The target is a Pcc1-like subunit of KEOPS, a complex involved in tRNA modification, from the TACK group of archaea. Its binding site is largely helical, with hydrophobic side chains bordered by charged and polar ones.

Target sequence: MIEIEIRLRGDKEFLNLITLSLKPDYKDILFERTDDTLLVKFSADEITKARAMFNTITRLVQSITDIYTLAKEENLFR

The binder is a nanobody, numbered sequentially along its chain.

Starting sequence: QVQLQESGGGLVQAGGSLRLSCAASGRLDSNWDVAWFRQTPGKEREFVAAIILSDGRLLYADSVKGRLTISRGNAKNTVSLQMNVLKPDDTAVYYCAAKDSADPDNNGYWGQGTQVTVSS

Predicted structure:
Amino acid sequence: MIEIEIRLRGDKEFLNLITLSLKPDYKDILFERTDDTLLVKFSADEITKARAMFNTITRLVQSITDIYTLAKEENLFR
Amino acid sequence: QVQLQESGGGLVQAGGSLRLSCAASGRLDSNWDVAWFRQTPGKEREFVAAIILSDGRLLYADSVKGRLTISRGNAKNTVSLQMNVLKPDDTAVYYCAAKDSADPDNNGYWGQGTQVTVSS
Repeated sequence: MIEIEIRLRGDKEFLNLITLSLKPDYKDILFERTDDTLLVKFSADEITKARAMFNTITRLVQSITDIYTLAKEENLFR
Repeated sequence: QVQLQESGGGLVQAGGSLRLSCAASGRLDSNWDVAWFRQTPGKEREFVAAIILSDGRLLYADSVKGRLTISRGNAKNTVSLQMNVLKPDDTAVYYCAAKDSADPDNNGYWGQGTQVTVSS
């Protein structure tokens, strides 16, 4: 059993986008939320499966960061 | 230096459909993330949908799930937003935006917007 926790720190809008994008895809993922922190917790029986889940989550976080940056840029300059 | 142009907006009755298109002046390689936003007067711009071109993953706001579909267009520099079962609450200016994920110093690119009006 391999257990992984990913701690994400950000504002409410960023963390909501992460949660929105992850919940439908992974029923076995546990989310713990505070005002500025989101913990994403999961486990796998094999390292290959754990790495695949980690890579998928972190790739999604990168794209959510792009989308968040787009939303933030419009607010600042327009 | 990408320019984006939206098209496909217009007036439609509630329950109807529209297909929006976002055309880029340059090539949208797999490193790009493309999103649609919408805005009504007096309100903040709202996220609608996004496509992550590197793996084809699609993201939707809860308010549009099951009714709107984002996809890569037939031309390799376009992204489409299929809008079904439209409601008056969907009335807004729709903006296409794109950001190159390989260039963290770039703040992204925006289109001019296209008006969608849904009458009851």

All structures and binding changes described here are computed predictions, and none has been checked by experiment. Each step alters the parent, meaning the best design so far, and is compared with it.

## Step 1: Position 33

Histidine goes in place of Asp33 in the binder's CDR1. The aspartate hydrogen-bonds to target Ser63 and lies against the like-charged Asp66. The variant scores level with the parent and is set aside.

His33 hydrogen-bonds to target Asp66 and touches Ser63 and Ile67. Relief of charge repulsion may be offset by losses elsewhere, including salt bridges to target Arg59 and Asp66.

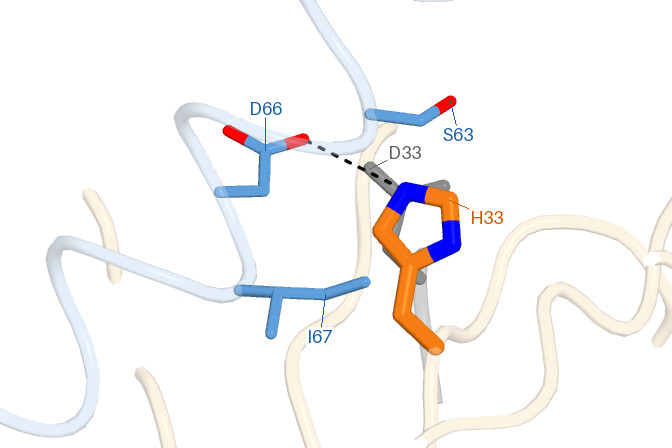
Histidine (orange) in place of Asp33 (gray), with target Ser63, Asp66 and Ile67 (blue). Each close-up shows one of several predicted models, with close polar atoms joined by dashes; only those that persist from model to model count as bonds in the text.

## Step 2: Position 98

This step puts histidine in place of Ala98, a CDR3 residue that only grazes target Leu70. The substitution is predicted to destabilize the complex and is dropped.

No reliable binding geometry emerges. The ring may be too bulky for the base of the loop.

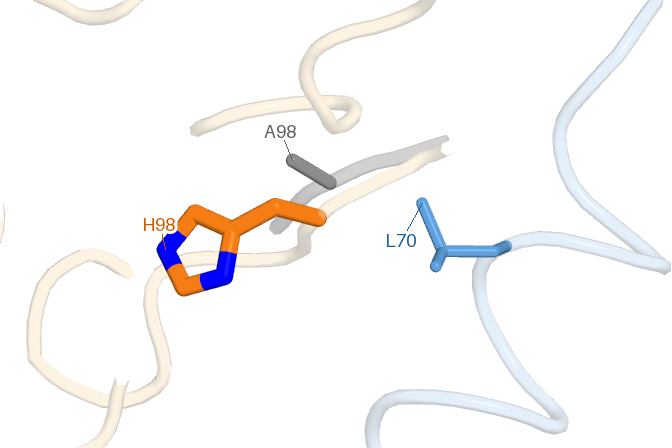
Histidine in place of Ala98, with target Leu70.

## Step 3: Positions 54 and 105

Isoleucine goes in place of Ser54 in CDR2, and arginine in place of Asp105 in CDR3. Neither old residue has a lasting contact with the target. The pair scores above the parent and is carried forward.

Ile54 rests against target Arg59, whose long hydrocarbon stem can suit a nonpolar neighbor, while Arg105 finds no regular partner. Binder Lys99 trades its salt bridge with target Asp66 for a hydrogen bond to Thr69, and the backbone of binder Ser101 bonds to target Gln62. Either substitution could account for the gain.

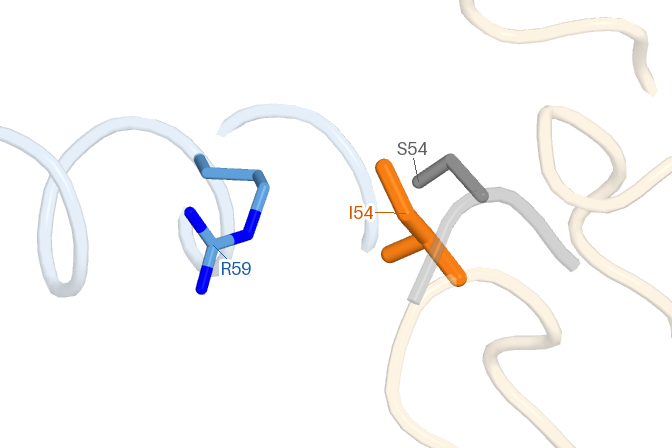
Isoleucine in place of Ser54, with target Arg59.

## Step 4: Positions 101 and 108

CDR3 receives asparagine in place of Ser101, which touches target Gln62 and bonds to it through the backbone, and serine in place of Gly108, which brushes target Leu70 and Glu73. Together they are predicted to be harmless but no help, so the parent stays.

Asn101 adds a hydrogen bond to target Asp66, and Ser108 one to Glu73, while binder Lys99 loses its bond to target Thr69. Exposed hydrogen bonds may earn little because they replace bonds to water.

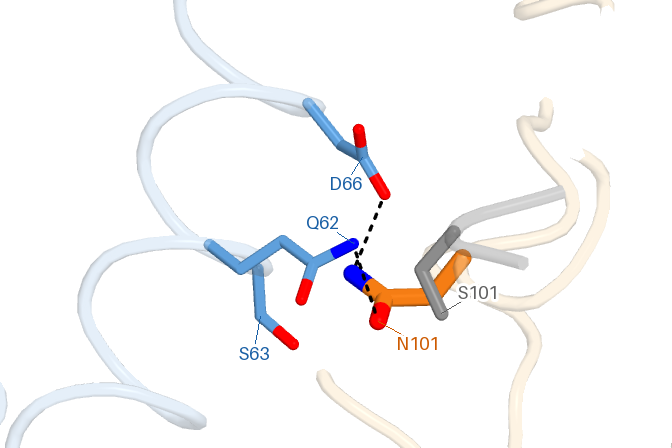
Asparagine in place of Ser101, with target Gln62, Ser63 and Asp66.

## Step 5: Positions 33, 57 and 101

The binder takes tyrosine in place of Asp33, methionine in place of Arg57 and alanine in place of Ser101. Asp33 and Ser101 bond to target Ser63 and Gln62 respectively. Arg57, in CDR2, forms a salt bridge with target Asp25, bonds to the Ser21 backbone and leans on Leu60. The variant scores below the parent and is discarded.

Tyr33 touches target Asp66 and Ile67, Met57 keeps only Leu60, and Ala101 disengages. The lost polar links are a plausible cause, though no single substitution can be blamed.

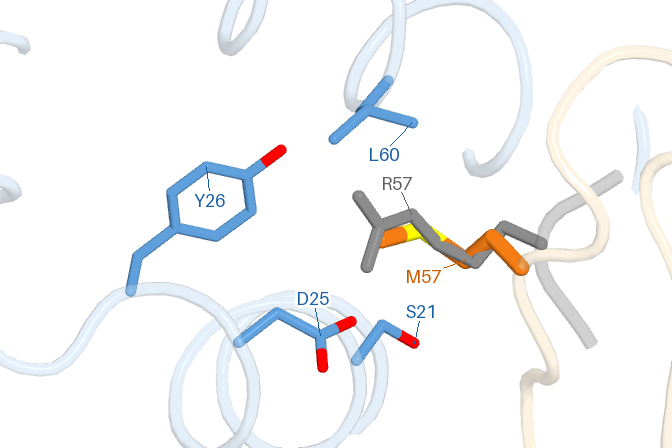
Methionine in place of Arg57, with target Ser21, Asp25, Tyr26 and Leu60.

## Step 6: Position 104

Arginine goes in place of Pro104, a CDR3 residue with no persistent target contact. The substitution is predicted to be neutral and is not kept.

The arginine also stays clear of the target, which probably explains the lack of effect in this parent.

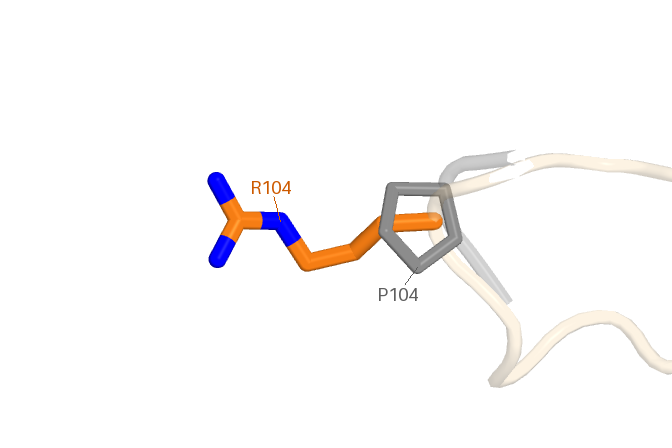
Arginine in place of Pro104, with no target residue close enough to be drawn.

## Step 7: Positions 54 and 99

This step combines threonine in place of Ile54, which contacts target Arg59, with isoleucine in place of Lys99, which lies across target Asp66 and Leu70 and bonds to Thr69. The pair is predicted to destabilize the complex severely and is rejected.

The binder cannot be placed with confidence. Both new side chains are shorter, so lost reach at either position may be responsible.

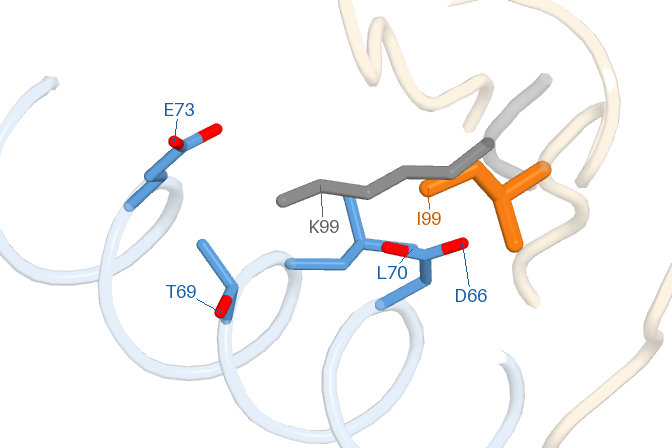
Isoleucine in place of Lys99, with target Asp66, Thr69, Leu70 and Glu73.

## Step 8: Positions 97 and 101

Lysine goes in place of Ala97, which sits against target Leu70, and alanine in place of Ser101, the neighbor of target Gln62. The variant scores far below the parent, which stays.

No dependable model of the complex results. A long, charged side chain may fit poorly beside the leucine, but its effect cannot be separated from that of Ala101.

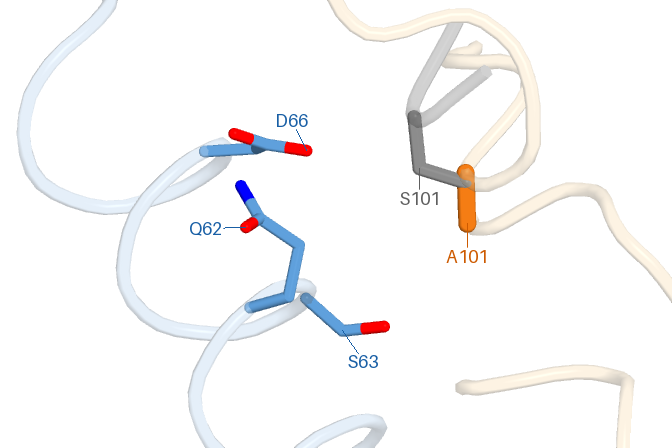
Alanine in place of Ser101, with target Gln62, Ser63 and Asp66.

## Step 9: Positions 54 and 108

The binder gets serine in place of Ile54, which touches target Arg59, and alanine in place of Gly108, at the fringe of target Leu70 and Glu73. The combination is predicted to be harmful and is dropped.

Ser54 lets go of the target, Ala108 makes only glancing contact, and binder Ser101 loses its bond to target Gln62. This is consistent with a useful role for Ile54, without isolating it.

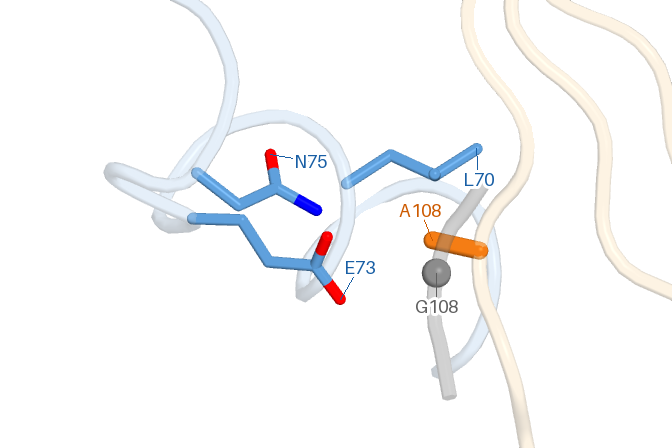
Alanine in place of Gly108, with target Leu70, Glu73 and Asn75.

## Step 10: Positions 99, 104 and 108

CDR3 takes tryptophan in place of Lys99, arginine in place of Pro104 and alanine in place of Gly108. The lysine contacts target Asp66, Thr69 and Leu70, the proline has no regular partner, and the glycine skims Leu70 and Glu73. The trio is predicted to stabilize the complex and becomes the parent.

The binder shifts on the target. Trp99 hydrogen-bonds to target Asp66 and spreads over Ile67, Leu70 and Leu76, while Ala108 settles against Leu70 and Arg104 just reaches Phe77. Salt bridges form from binder Asp33 to target Arg59 and from binder Arg45 to target Glu74, although Ile54 loosens its hold. Tryptophan's broad ring and NH donor seem well matched to this mixed surface, but the credit belongs to the set.

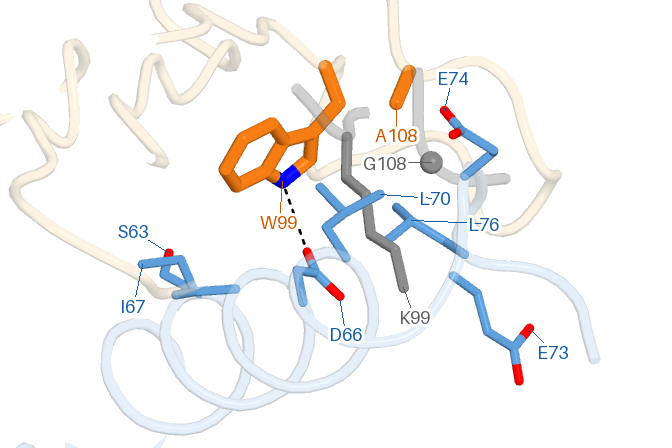
Tryptophan in place of Lys99 and alanine in place of Gly108, with target residues including Asp66, Ile67, Leu70 and Leu76.

## Step 11: Positions 50, 59 and 101

Valine goes in place of Ala50, proline in place of Leu59 and tyrosine in place of Ser101. Ala50 lightly touches target Ile67, binder Leu59 skims a patch including target Leu17, Leu60 and Ile64, and Ser101 now bonds to target Arg59. The variant scores far below the parent and is abandoned.

Its placement on the target is uncertain. Proline could distort the CDR2 strand, and either larger side chain could crowd the interface.

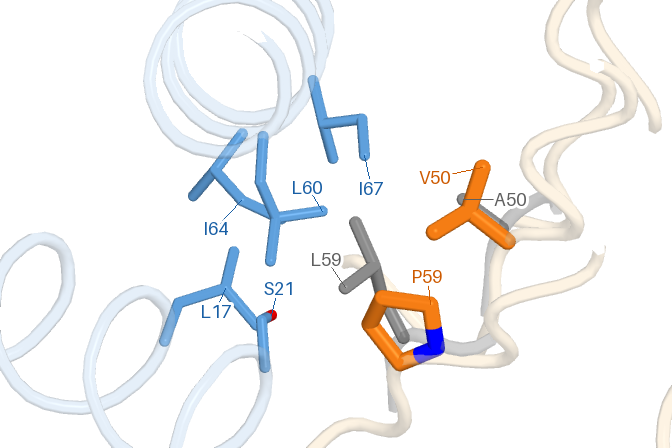
Proline in place of Leu59 and valine in place of Ala50, with target Leu17, Ser21, Leu60, Ile64 and Ile67.

## Step 12: Position 103

This step puts serine in place of Asp103, a CDR3 residue that does not consistently meet the target. The substitution is predicted to be harmful, and the aspartate stays.

Ser103 is equally detached, yet binder Trp99 loses target Leu76, and binder Trp110 loses a hydrogen bond to the target's Glu74 backbone. Direct contacts do not explain this; the aspartate may help shape the loop.

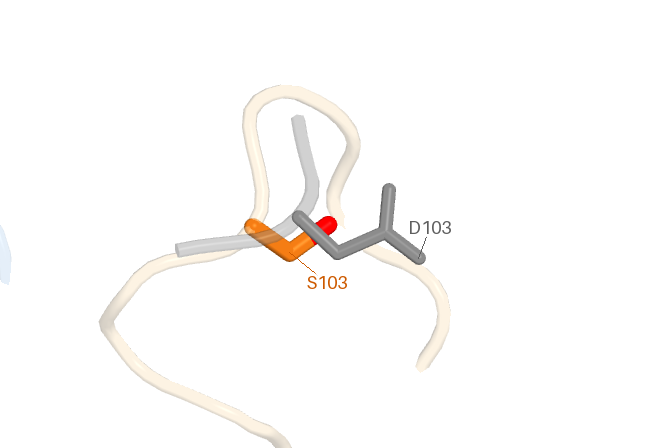
Serine in place of Asp103, with no target residue near enough to show.

## Step 13: Position 52

CDR2 receives lysine in place of Ile52, which rests on target Ser63. The variant scores below the parent and is not retained.

In a shifted arrangement, Lys52 runs along target Leu20, Ser21, Lys23 and Pro24, bonds to the Ser21 backbone and pairs with Asp25. Binder Asp33 and Ser101 both lose their links to target Arg59. The new contacts apparently fail to repay the displacement.

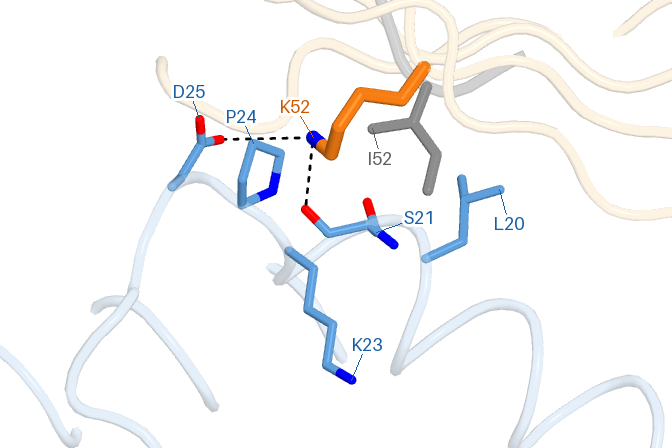
Lysine in place of Ile52, with the old binder overlaid on the new pose and target Leu20, Ser21, Lys23, Pro24 and Asp25.

## Step 14: Positions 99 and 106

Valine goes in place of Trp99, which bonds to target Asp66 and covers Ile67, Leu70 and Leu76, and isoleucine in place of Asn106, which has no stable contact. The pair is predicted to be very harmful and is discarded.

No trustworthy geometry is found. Valine offers neither the ring's area nor its donor, a likely cause, although Ile106 may contribute.

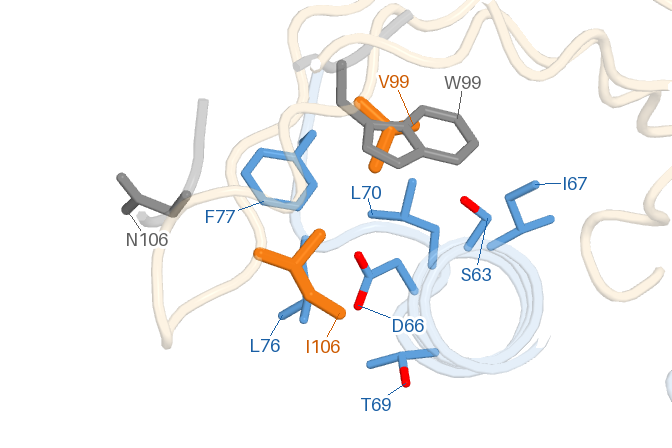
Valine in place of Trp99 and isoleucine in place of Asn106, with target residues including Asp66, Ile67, Leu70 and Leu76.

## Step 15: Position 50

Here the only substitution is valine in place of Ala50, which grazes target Ile67. It is predicted to destabilize the complex greatly, so alanine remains.

The binder again lacks a well-defined placement, suggesting that there is no room for a branched side chain. This substitution alone could account for the result of step 11.

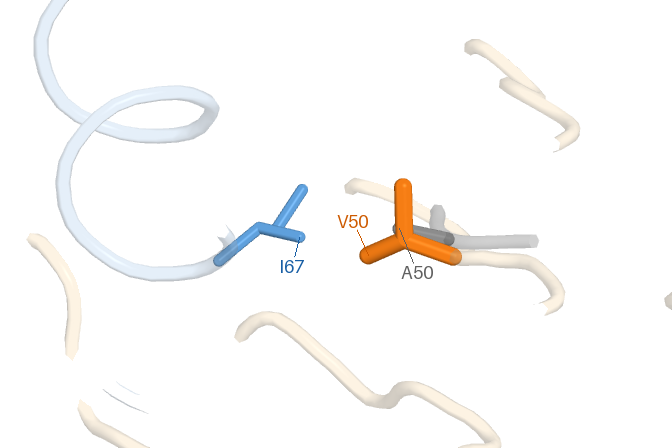
Valine in place of Ala50, with target Ile67.

## Step 16: Position 99

The binder takes tyrosine in place of Trp99, the partner of target Asp66, Ile67, Leu70 and Leu76. The variant scores far below the parent and is rejected.

Tyr99 still touches target Asp66 and Leu70 but loses the hydrogen bond and the other two contacts. Binder Arg45 loses its bonds to the target backbone and approaches the like-charged Arg78, which also engages binder Tyr95. Aromatic character is evidently not enough: tryptophan's size and donor position both seem to matter.

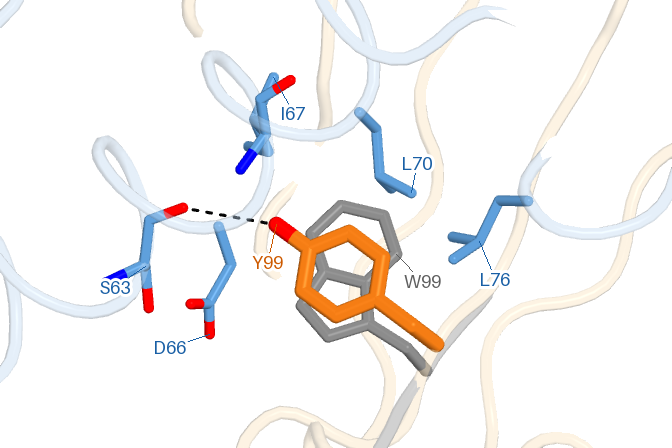
Tyrosine in place of Trp99, with target Ser63, Asp66, Ile67, Leu70 and Leu76.

## Step 17: Positions 54, 105 and 108

Serine goes in place of Ile54, aspartate in place of Arg105 and glycine in place of Ala108, restoring the starting residues. Ile54 and Arg105 lightly touch target Arg59 and Phe77 respectively, and Ala108 sits on Leu70. The reversal is predicted to be strongly harmful and is dropped.

The complex cannot be modelled convincingly. These modest contacts may matter collectively, or the residues may support the loop shapes.

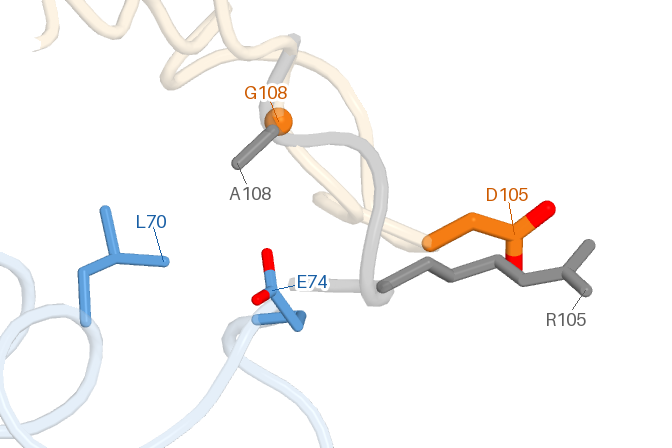
Glycine in place of Ala108 and aspartate in place of Arg105, with the variant overlaid on the parent's pose and target Leu70 and Glu74.

## Step 18: Positions 52 and 53

CDR2 takes leucine in place of Ile52, which contacts target Ser63, and glutamate in place of Leu53, which has no lasting partner. The pair scores above the parent and replaces it.

The binder shifts, with Leu52 still on target Ser63 and Glu53 taking over from Asp33 as the salt-bridge partner of target Arg59. Binder Ile54 now lies against target Arg59 and Leu60, and binder Leu59 against target Ile64. Better seating of CDR2 probably outweighs the loss of the salt bridge to target Glu74 and of Trp99's contact with target Leu76, though neither substitution is tested alone.

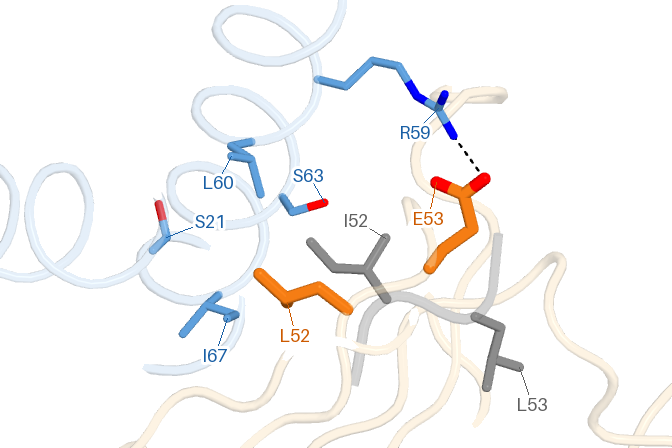
Leucine in place of Ile52 and glutamate in place of Leu53, with target Ser21, Arg59, Leu60, Ser63 and Ile67.

## Step 19: Position 107

Glycine goes in place of Asn107, a CDR3 residue that by now has no regular target contact. The substitution is predicted to stabilize the complex and is kept.

Gly107 only brushes target Asn75, too little to explain the gain. Glycine's backbone freedom may let the loop settle more comfortably.

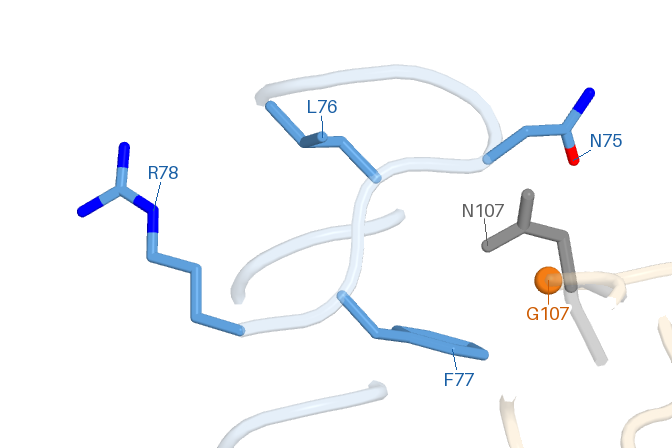
Glycine in place of Asn107, with target Asn75, Leu76, Phe77 and Arg78.

## The resulting design

The best design overall comes from step 19. It carries Leu52, Glu53, Ile54, Trp99, Arg104, Arg105, Gly107 and Ala108, scores far above the start, and has a confidently predicted interface.

Final sequence: QVQLQESGGGLVQAGGSLRLSCAASGRLDSNWDVAWFRQTPGKEREFVAAILEIDGRLLYADSVKGRLTISRGNAKNTVSLQMNVLKPDDTAVYYCAAWDSADRRNGAYWGQGTQVTVSS

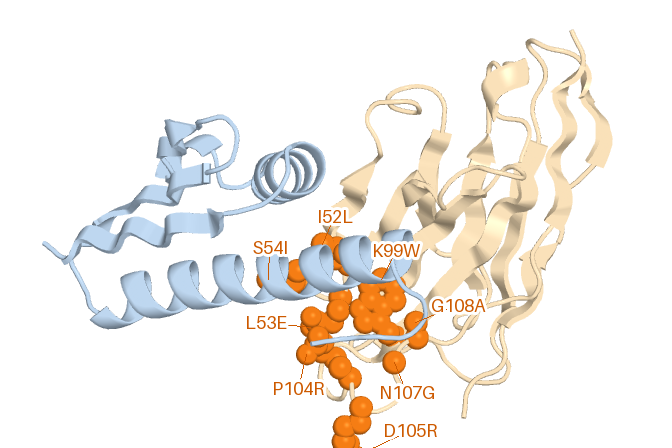
The final complex, with the target pale blue, the binder pale orange and side chains that differ from the start as orange spheres.

## What this target wants

The predictions favor hydrophobic cover for target Ile67 and Leu70. Binder Trp99 is central, covering both while donating a hydrogen bond to target Asp66. Framework residues Phe37, Phe47 and Trp110, together with the small Ala108, surround this patch. Nonpolar side chains at binder positions 52, 54 and 59 extend the contact toward target Ser63, Leu60 and Ile64.

Around that core, the models favor complementary charges: binder Glu53 with target Arg59, binder Arg57 with target Asp25, and binder Arg104 with target Asp66. The last pairing appears only in a later context, as Arg104 alone is neutral when first tried. Within CDR3, aspartate at 103 and glycine at 107 are preferred despite little direct contact.

The predictions argue against enlarging binder Ala50 or Ala98, putting lysine at 52, or replacing Trp99, even with tyrosine. Extra hydrogen bonds or salt bridges bring no predicted benefit in themselves, especially when they come at the cost of established contacts.